# Designing a nanobody against a Kribbella bacteriocin

The target is a lactococcin 972 family bacteriocin from Kribbella.

Target sequence: MSTFRKSAALTGALAAGVLAVSLATTGIASAATVSGGWYSTSGACNQAGRNITGNPSSPYEGWSWSCPYVSSHNPHYHLVLSS

Starting nanobody, numbered sequentially along the chain: QVQLQESGGGLVQAGGSLRLSCAVSGISVSSAFSYWYRQAPGKQRELVAIIDLDGNTRYADSAKGRFTISRDNTKNTVYLQMDNLKPEDTAVYYCNALDPYGHYWGQGTQVTVSS

A model of the two together, with the target as the first chain:
Amino acid sequence: MSTFRKSAALTGALAAGVLAVSLATTGIASAATVSGGWYSTSGACNQAGRNITGNPSSPYEGWSWSCPYVSSHNPHYHLVLSS
Amino acid sequence: QVQLQESGGGLVQAGGSLRLSCAVSGISVSSAFSYWYRQAPGKQRELVAIIDLDGNTRYADSAKGRFTISRDNTKNTVYLQMDNLKPEDTAVYYCNALDPYGHYWGQGTQVTVSS
């Protein structure tokens, strides 16, 4: 599995009304990892990682992710998001 | 189509409490990250609280110890309990949900805390 990180300026546009707003990424304590769920294939896990970390309005935009295989869990692929 | 509708905002005295609700349709709240942003006039939107898919919660420093995010899977609703409110908590509060395939948001509910 691969770890992928983007360093990007925080910008955001929300469709609530006609406002373009910037999202603050500060203020959430530095958590080492966050679970993004479990997936039956590595492809599904990595697509979820890309969508969650690549979304400009996501609190996880620009985070890295990985999709380790965990034999003791079904489904086996754990989406792990890291700041 | 996914819809999020916030309610429960209003005017409250400093030191008081409010409970915001976010009714969700079109997705299950148990399958999504749910979170609250707030935005005061002239300020950038601030992330307040997150509940992840496993039910773990995280809070902004400004909210820790005073705010609690929770969800009710049977009502498909996310809550923000806000205690010991301060004038600086005055903002529009927005409910958001994020799943592997989309990002969803509501129109916001106004919270005004008078001193």

All structures and binding outcomes here are predicted from computer models, not measured.

## Round 1

Would you keep a nanobody carrying Phe33Thr + Leu98Asp + Pro100Ser, or drop it?

Result: Drop it; predicted binding suffers. These mutations make CDR1 and CDR3 more polar, but neither version docks reliably, so contacts cannot explain the decline. The starting nanobody remains the working design.

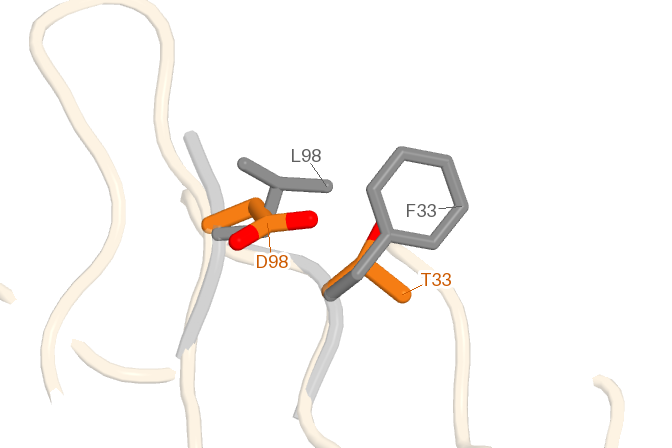
Phe33Thr and Leu98Asp, with old side chains gray and new ones orange; target residues, blue in these close-ups, are too distant to appear here. The close-ups each come from a single predicted structure, whose polar contacts are dashed; the discussion ignores those that don't recur across predictions.

## Round 2

Is the Tyr35Asn variant's binding stronger or weaker?

Result: Stronger, by prediction, and it becomes the working design. The nanobody now has a defined pose, although its Asn35 in CDR1 makes no lasting target contact. Removing the bulky ring may let neighboring residues settle against the target.

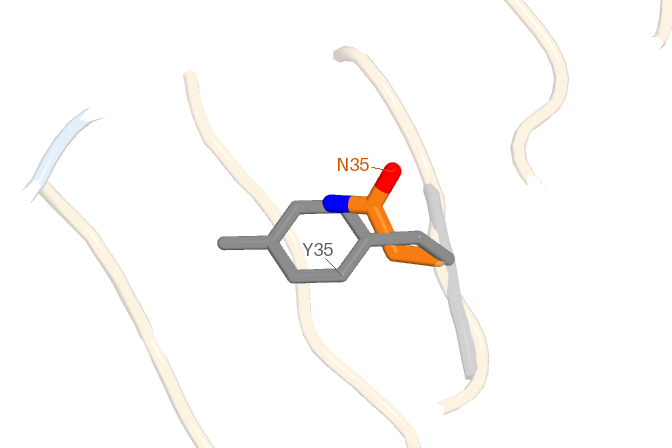
Tyr35Asn, with no target residue near enough to draw.

## Round 3

Does Ile50Met + Asp54Gly + Arg58Phe outperform the working design?

Result: No; it is predicted to underperform badly and is discarded. Before mutation, CDR2's Asp54 hydrogen-bonds to target Ser35, Trp38 and His78. Binder Ile50 and Arg58 rest against target Phe4, and the arginine also touches target Val34 and bonds to the Thr33 backbone. The variant has no reliable pose, plausibly because glycine and phenylalanine side chains cannot supply those bonds.

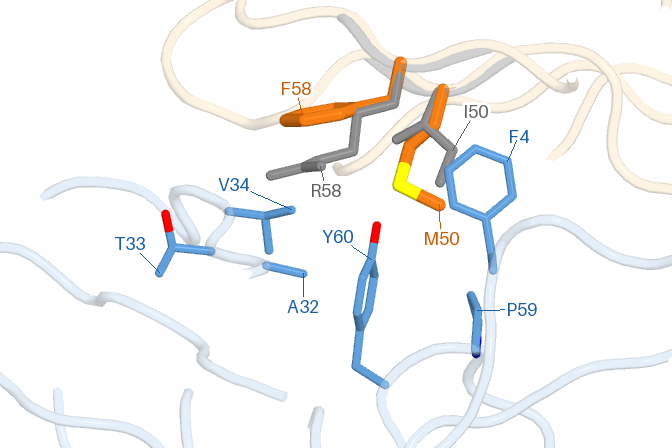
Arg58Phe and Ile50Met near target Phe4, Thr33 and Val34.

## Round 4

Is the interaction likely to be reinforced by Phe33Tyr + Asp52Ser + Arg58Tyr?

Result: No, it is likely to be severely undermined, so the working design stays. Binder Phe33 nestles among target Val34, Ser35, Gly36, Ile52, Tyr60 and Leu81, while binder Asp52 hydrogen-bonds to the target's Ser35 backbone. Changing both along with binder Arg58 leaves no dependable pose, and the blame cannot be apportioned.

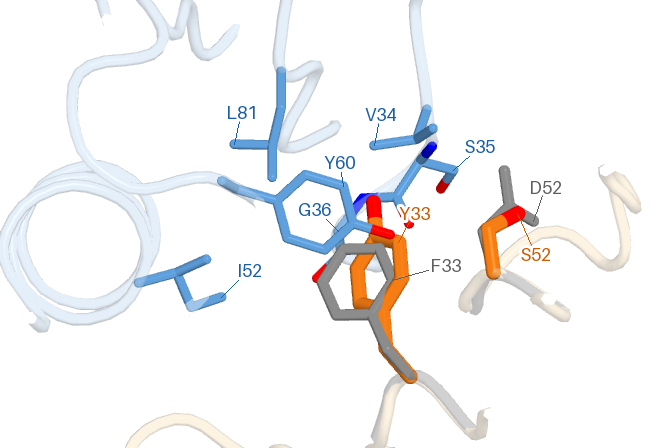
Phe33Tyr and Asp52Ser beside target Val34, Ser35, Ile52 and Tyr60.

## Round 5

In what direction, if any, would Leu53Asn + Tyr59Thr move binding?

Result: Sharply downward in the prediction, and the pair is dropped. Binder Leu53 lies over target Gly36 and Gly37 and forms a main-chain hydrogen bond with target Ser35; binder Tyr59 only grazes target Thr3 and Phe4. Docking becomes uncertain, perhaps because polar asparagine covers the flat glycine surface poorly.

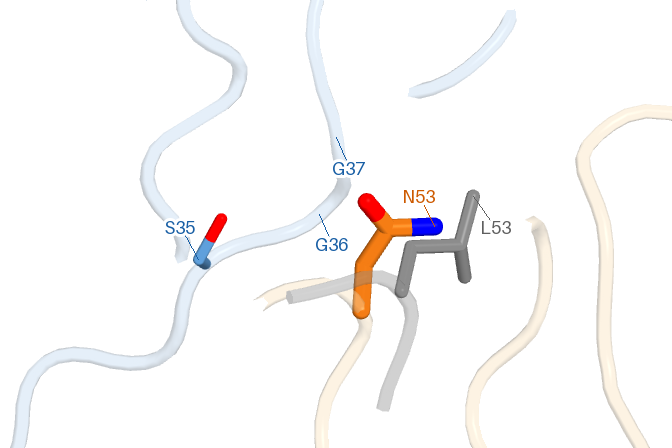
Leu53Asn beside target Ser35, Gly36 and Gly37.

## Round 6

Would leaving out Leu53Pro + Asp54Glu mean missing a better binder?

Result: No, leave it out; predicted binding declines. The variant lacks a clear pose. Proline has no backbone NH to donate, and glutamate keeps the charge of binder Asp54 but may overreach target Ser35, Trp38 and His78. This round cannot separate the two effects.

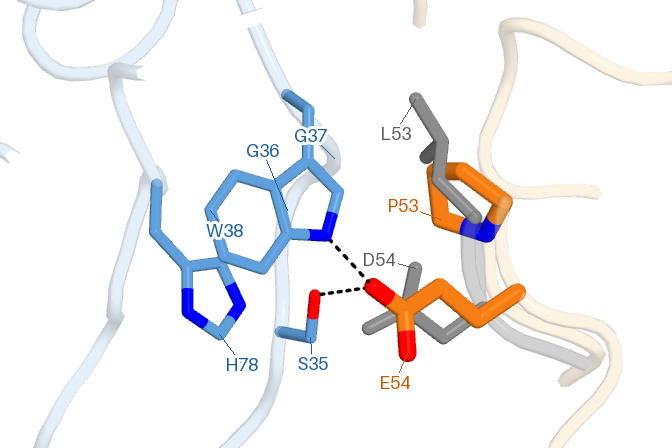
Asp54Glu and Leu53Pro near target Ser35, Gly36, Gly37, Trp38 and His78.

## Round 7

Would you keep or drop Ser28Thr + His103Phe?

Result: Drop it; modelled binding suffers. In CDR3, His103 hydrogen-bonds to target Ser57, whereas phenylalanine simply leans on target Ser57, Ser58 and Pro59. The pose shifts, and binder Pro100 loses touch with target Ile52. Binder position 28 has no stable contact either way. With packing both gained and lost, the cause is unclear.

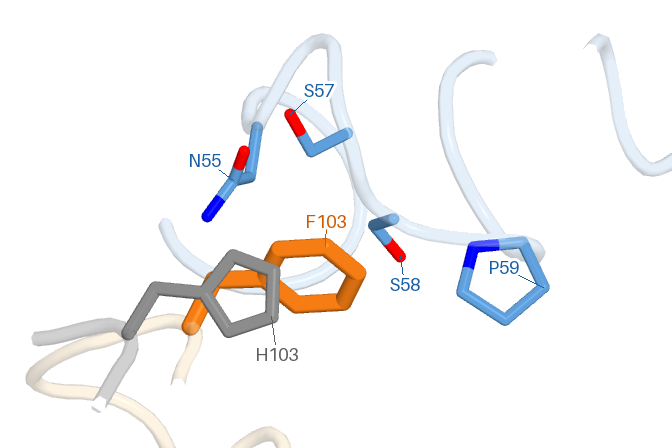
His103Phe near target Asn55, Ser57, Ser58 and Pro59.

## Round 8

Which word fits the Asp52Ile variant's binding: stronger or weaker?

Result: Weaker, by a wide predicted margin, so Asp52 stays. Isoleucine's side chain cannot reproduce the aspartate's hydrogen bond to the target's Ser35 backbone, and no convincing pose remains. This lone mutation suggests that the bond is an anchor, which also fits round 4.

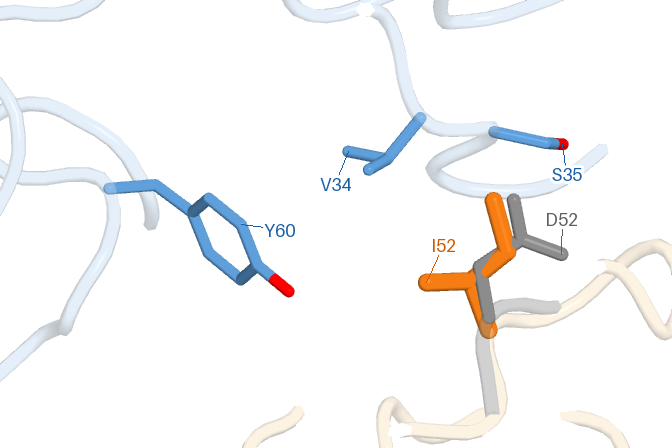
Asp52Ile beside target Val34, Ser35 and Tyr60.

## Round 9

Is it correct to say that Leu53Pro + Asp99Glu outperforms the working design?

Result: Correct; it is predicted to bind better and becomes the working design. Binder Pro53 gives up the main-chain bond to target Ser35 but still covers Gly36 and Gly37. Binder Glu99, like the aspartate, only brushes target Ile52. The pose adjusts, bringing binder Leu47 and Arg58 against target Ile28, which may explain the gain. Proline is evidently tolerated, casting suspicion on Asp54Glu in round 6.

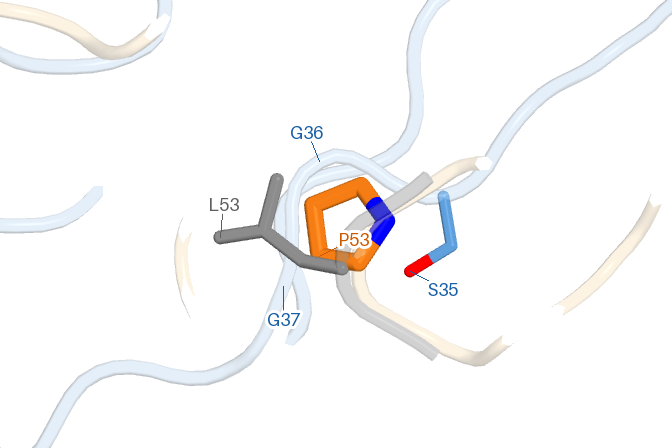
Leu53Pro beside target Ser35, Gly36 and Gly37.

## Round 10

Is Phe33Val + Leu98Val + His103Phe likely to reinforce the interaction?

Result: Yes, it is likely reinforced, and all three carry forward. The smaller binder Val33 retains only target Val34 and Tyr60. Binder Val98 meets target Ile52, Pro59 and Tyr60, where leucine met Ser58 and Tyr60. Binder Phe103 trades hydrogen bonding to target Ser57 for packing across Ile52, Asn55, Ser57 and Ser58.

In the shifted pose, binder Asn35 hydrogen-bonds to target Tyr60. The smaller side chains may make room for this fit, which could explain why Phe103 fares differently than in round 7.

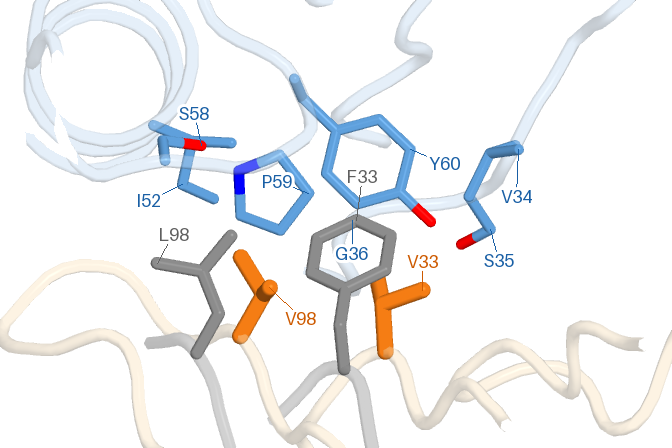
Phe33Val and Leu98Val near target Val34, Ile52, Pro59 and Tyr60.

## Round 11

Which way, if any, would Val98Gly + Phe103His move binding?

Result: Downward, according to the model, so the working design holds. The nanobody adopts a different pose, with both new residues merely skimming target Ser66. Losing the nonpolar cover over target Ile52 and its neighboring loop probably dislodges CDR3.

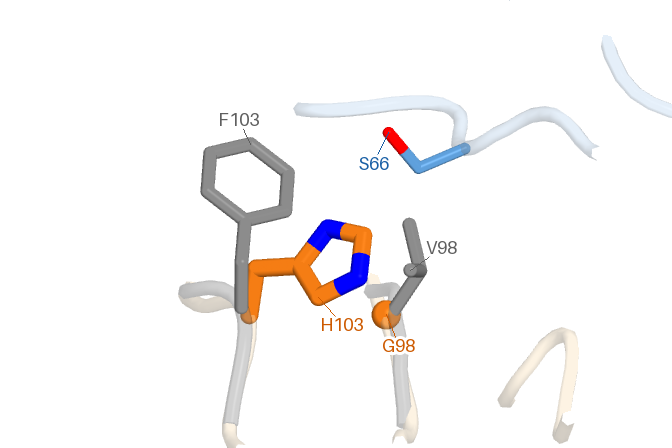
Phe103His and Val98Gly near target Ser66.

## Round 12

Would setting aside Ile50Val + Glu99Thr mean missing a better binder?

Result: Yes, keep it as the working design; it is predicted to bind better. Binder position 50 exchanges contact with target Val34 for Ile28, another nonpolar partner. Binder Thr99 sheds a charge but still only grazes target Ile52. These small contact changes do not clearly explain the improvement.

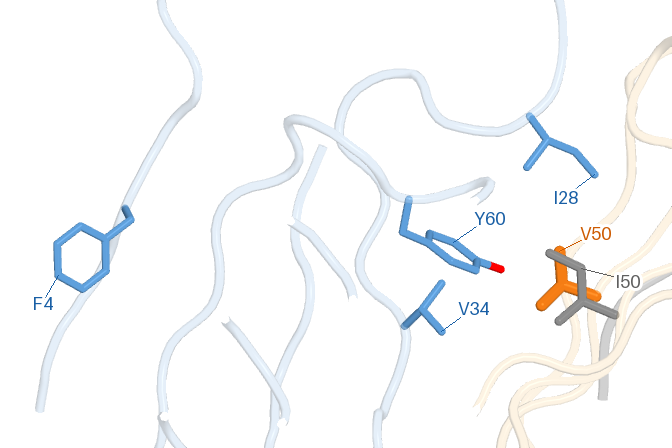
Ile50Val near target Phe4, Ile28, Val34 and Tyr60.

## Round 13

Would you keep or drop Ser28Thr + Val33Ile + Ser34Thr?

Result: Keep it; predicted binding improves, making this the working design. Binder Ile33 holds target Val34 and Tyr60 and also reaches Gly36, so its extra carbon may fill a gap. Binder positions 28 and 34 have no persistent target contact before or after, though they could contribute by shaping CDR1.

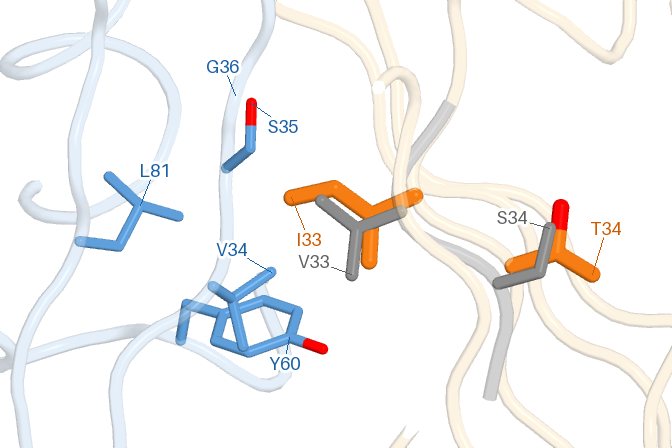
Val33Ile and Ser34Thr near target Val34, Gly36 and Tyr60.

## Round 14

Stronger or weaker: how does Asn35Tyr + Asp52Phe + Phe103Leu bind?

Result: Much weaker in the prediction, and it is discarded. The mutations replace the binder's hydrogen-bonding partners for target Tyr60 and Ser35, along with the ring lying against target Ile52. No trustworthy pose emerges. Rounds 2 and 8 suggest that either of the first two could be damaging.

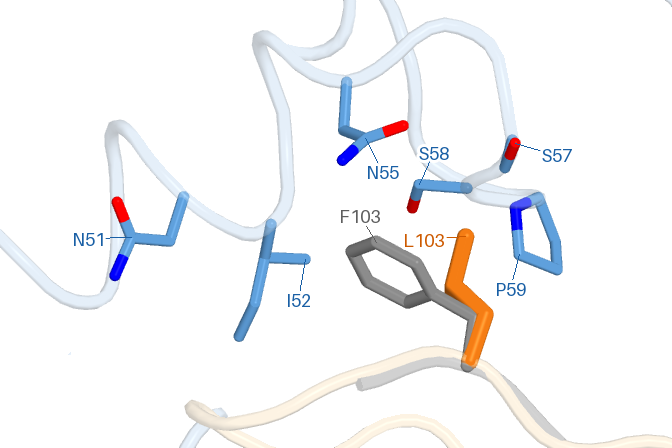
Phe103Leu near target Ile52, Asn55, Ser57 and Ser58.

## Round 15

Does Pro100Thr outperform the working design?

Result: No; it is predicted to underperform, so proline stays. Binder Pro100 sits against Ala48 and Ile52 on the target's helix, with its backbone hydrogen-bonded to target Asn51. Threonine keeps that bond and the Ala48 contact but loses Ile52 as the pose shifts. Proline's ring probably provides both nonpolar contact and loop rigidity.

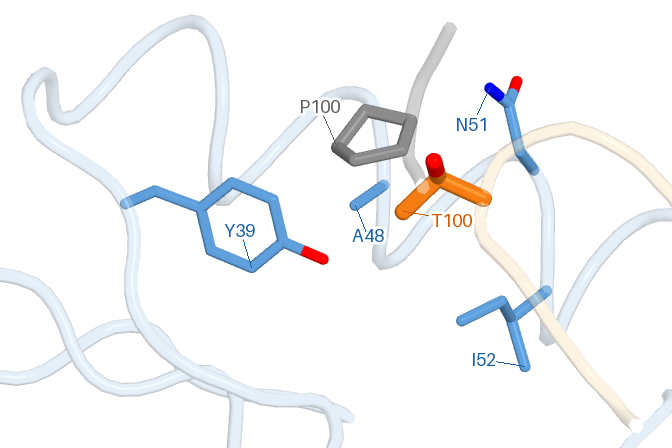
Pro100Thr near target Tyr39, Ala48, Asn51 and Ile52.

## Round 16

Is the interaction likely to be reinforced by Asn35Gly + Val98Leu?

Result: No, it is likely to be greatly undermined, and the pair is dropped. Binder Gly35 loses the hydrogen bond to target Tyr60. In the shifted pose, binder Leu98 touches Tyr60 but misses target Ile52 and Pro59. Either loss could matter.

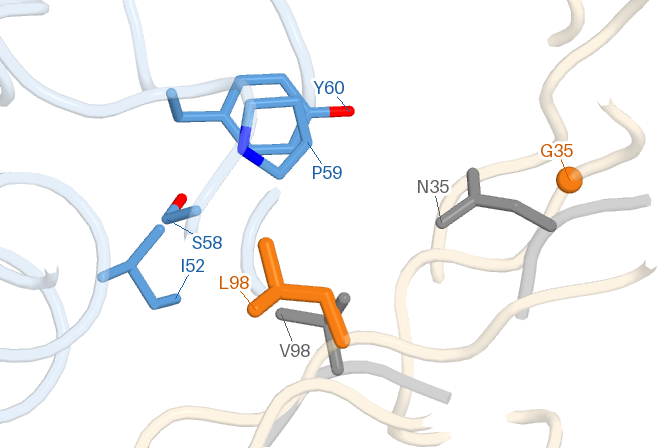
Val98Leu and Asn35Gly near target Ile52, Ser58, Pro59 and Tyr60.

## What this target wants

The best design comes from round 13. It has a confidently modelled interface and is predicted to bind far better than the starting nanobody.

Final sequence: QVQLQESGGGLVQAGGSLRLSCAVSGITVSSAITNWYRQAPGKQRELVAVIDPDGNTRYADSAKGRFTISRDNTKNTVYLQMDNLKPEDTAVYYCNAVTPYGFYWGQGTQVTVSS

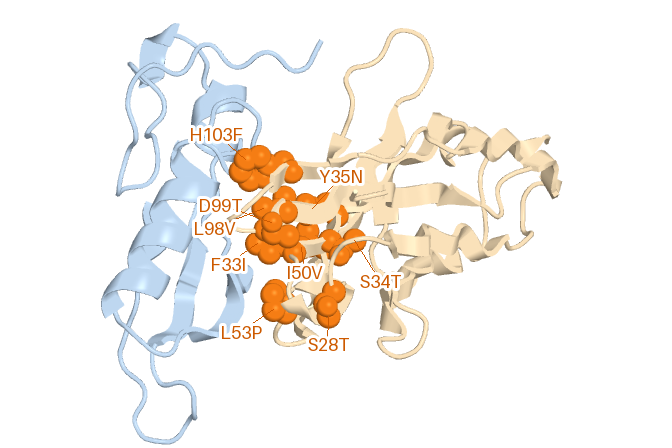
The final complex, with the target pale blue, the binder pale orange and side chains that differ from the start as orange spheres.

Along the target's strands, the predictions favor short polar anchors in CDR2: Asp52 for the target's Ser35 backbone, and Asp54 for target Ser35, Trp38 and His78. Between them, nonpolar Pro53 covers target Gly37, while binder Arg58 rests on target Ala32.

Around target Tyr60, they favor compact side chains, with binder Ile33 and Val98 supplying packing and Asn35 a hydrogen bond. Around target Ile52, they favor nonpolar rings, with binder Pro100 against the helix and Phe103 reaching the adjoining loop.

They argue against replacing either aspartate, putting tyrosine at binder position 35, or stripping CDR3 of its nonpolar side chains. Only Tyr35Asn, Asp52Ile and Pro100Thr are tested alone, so the other preferences are inferred from combinations.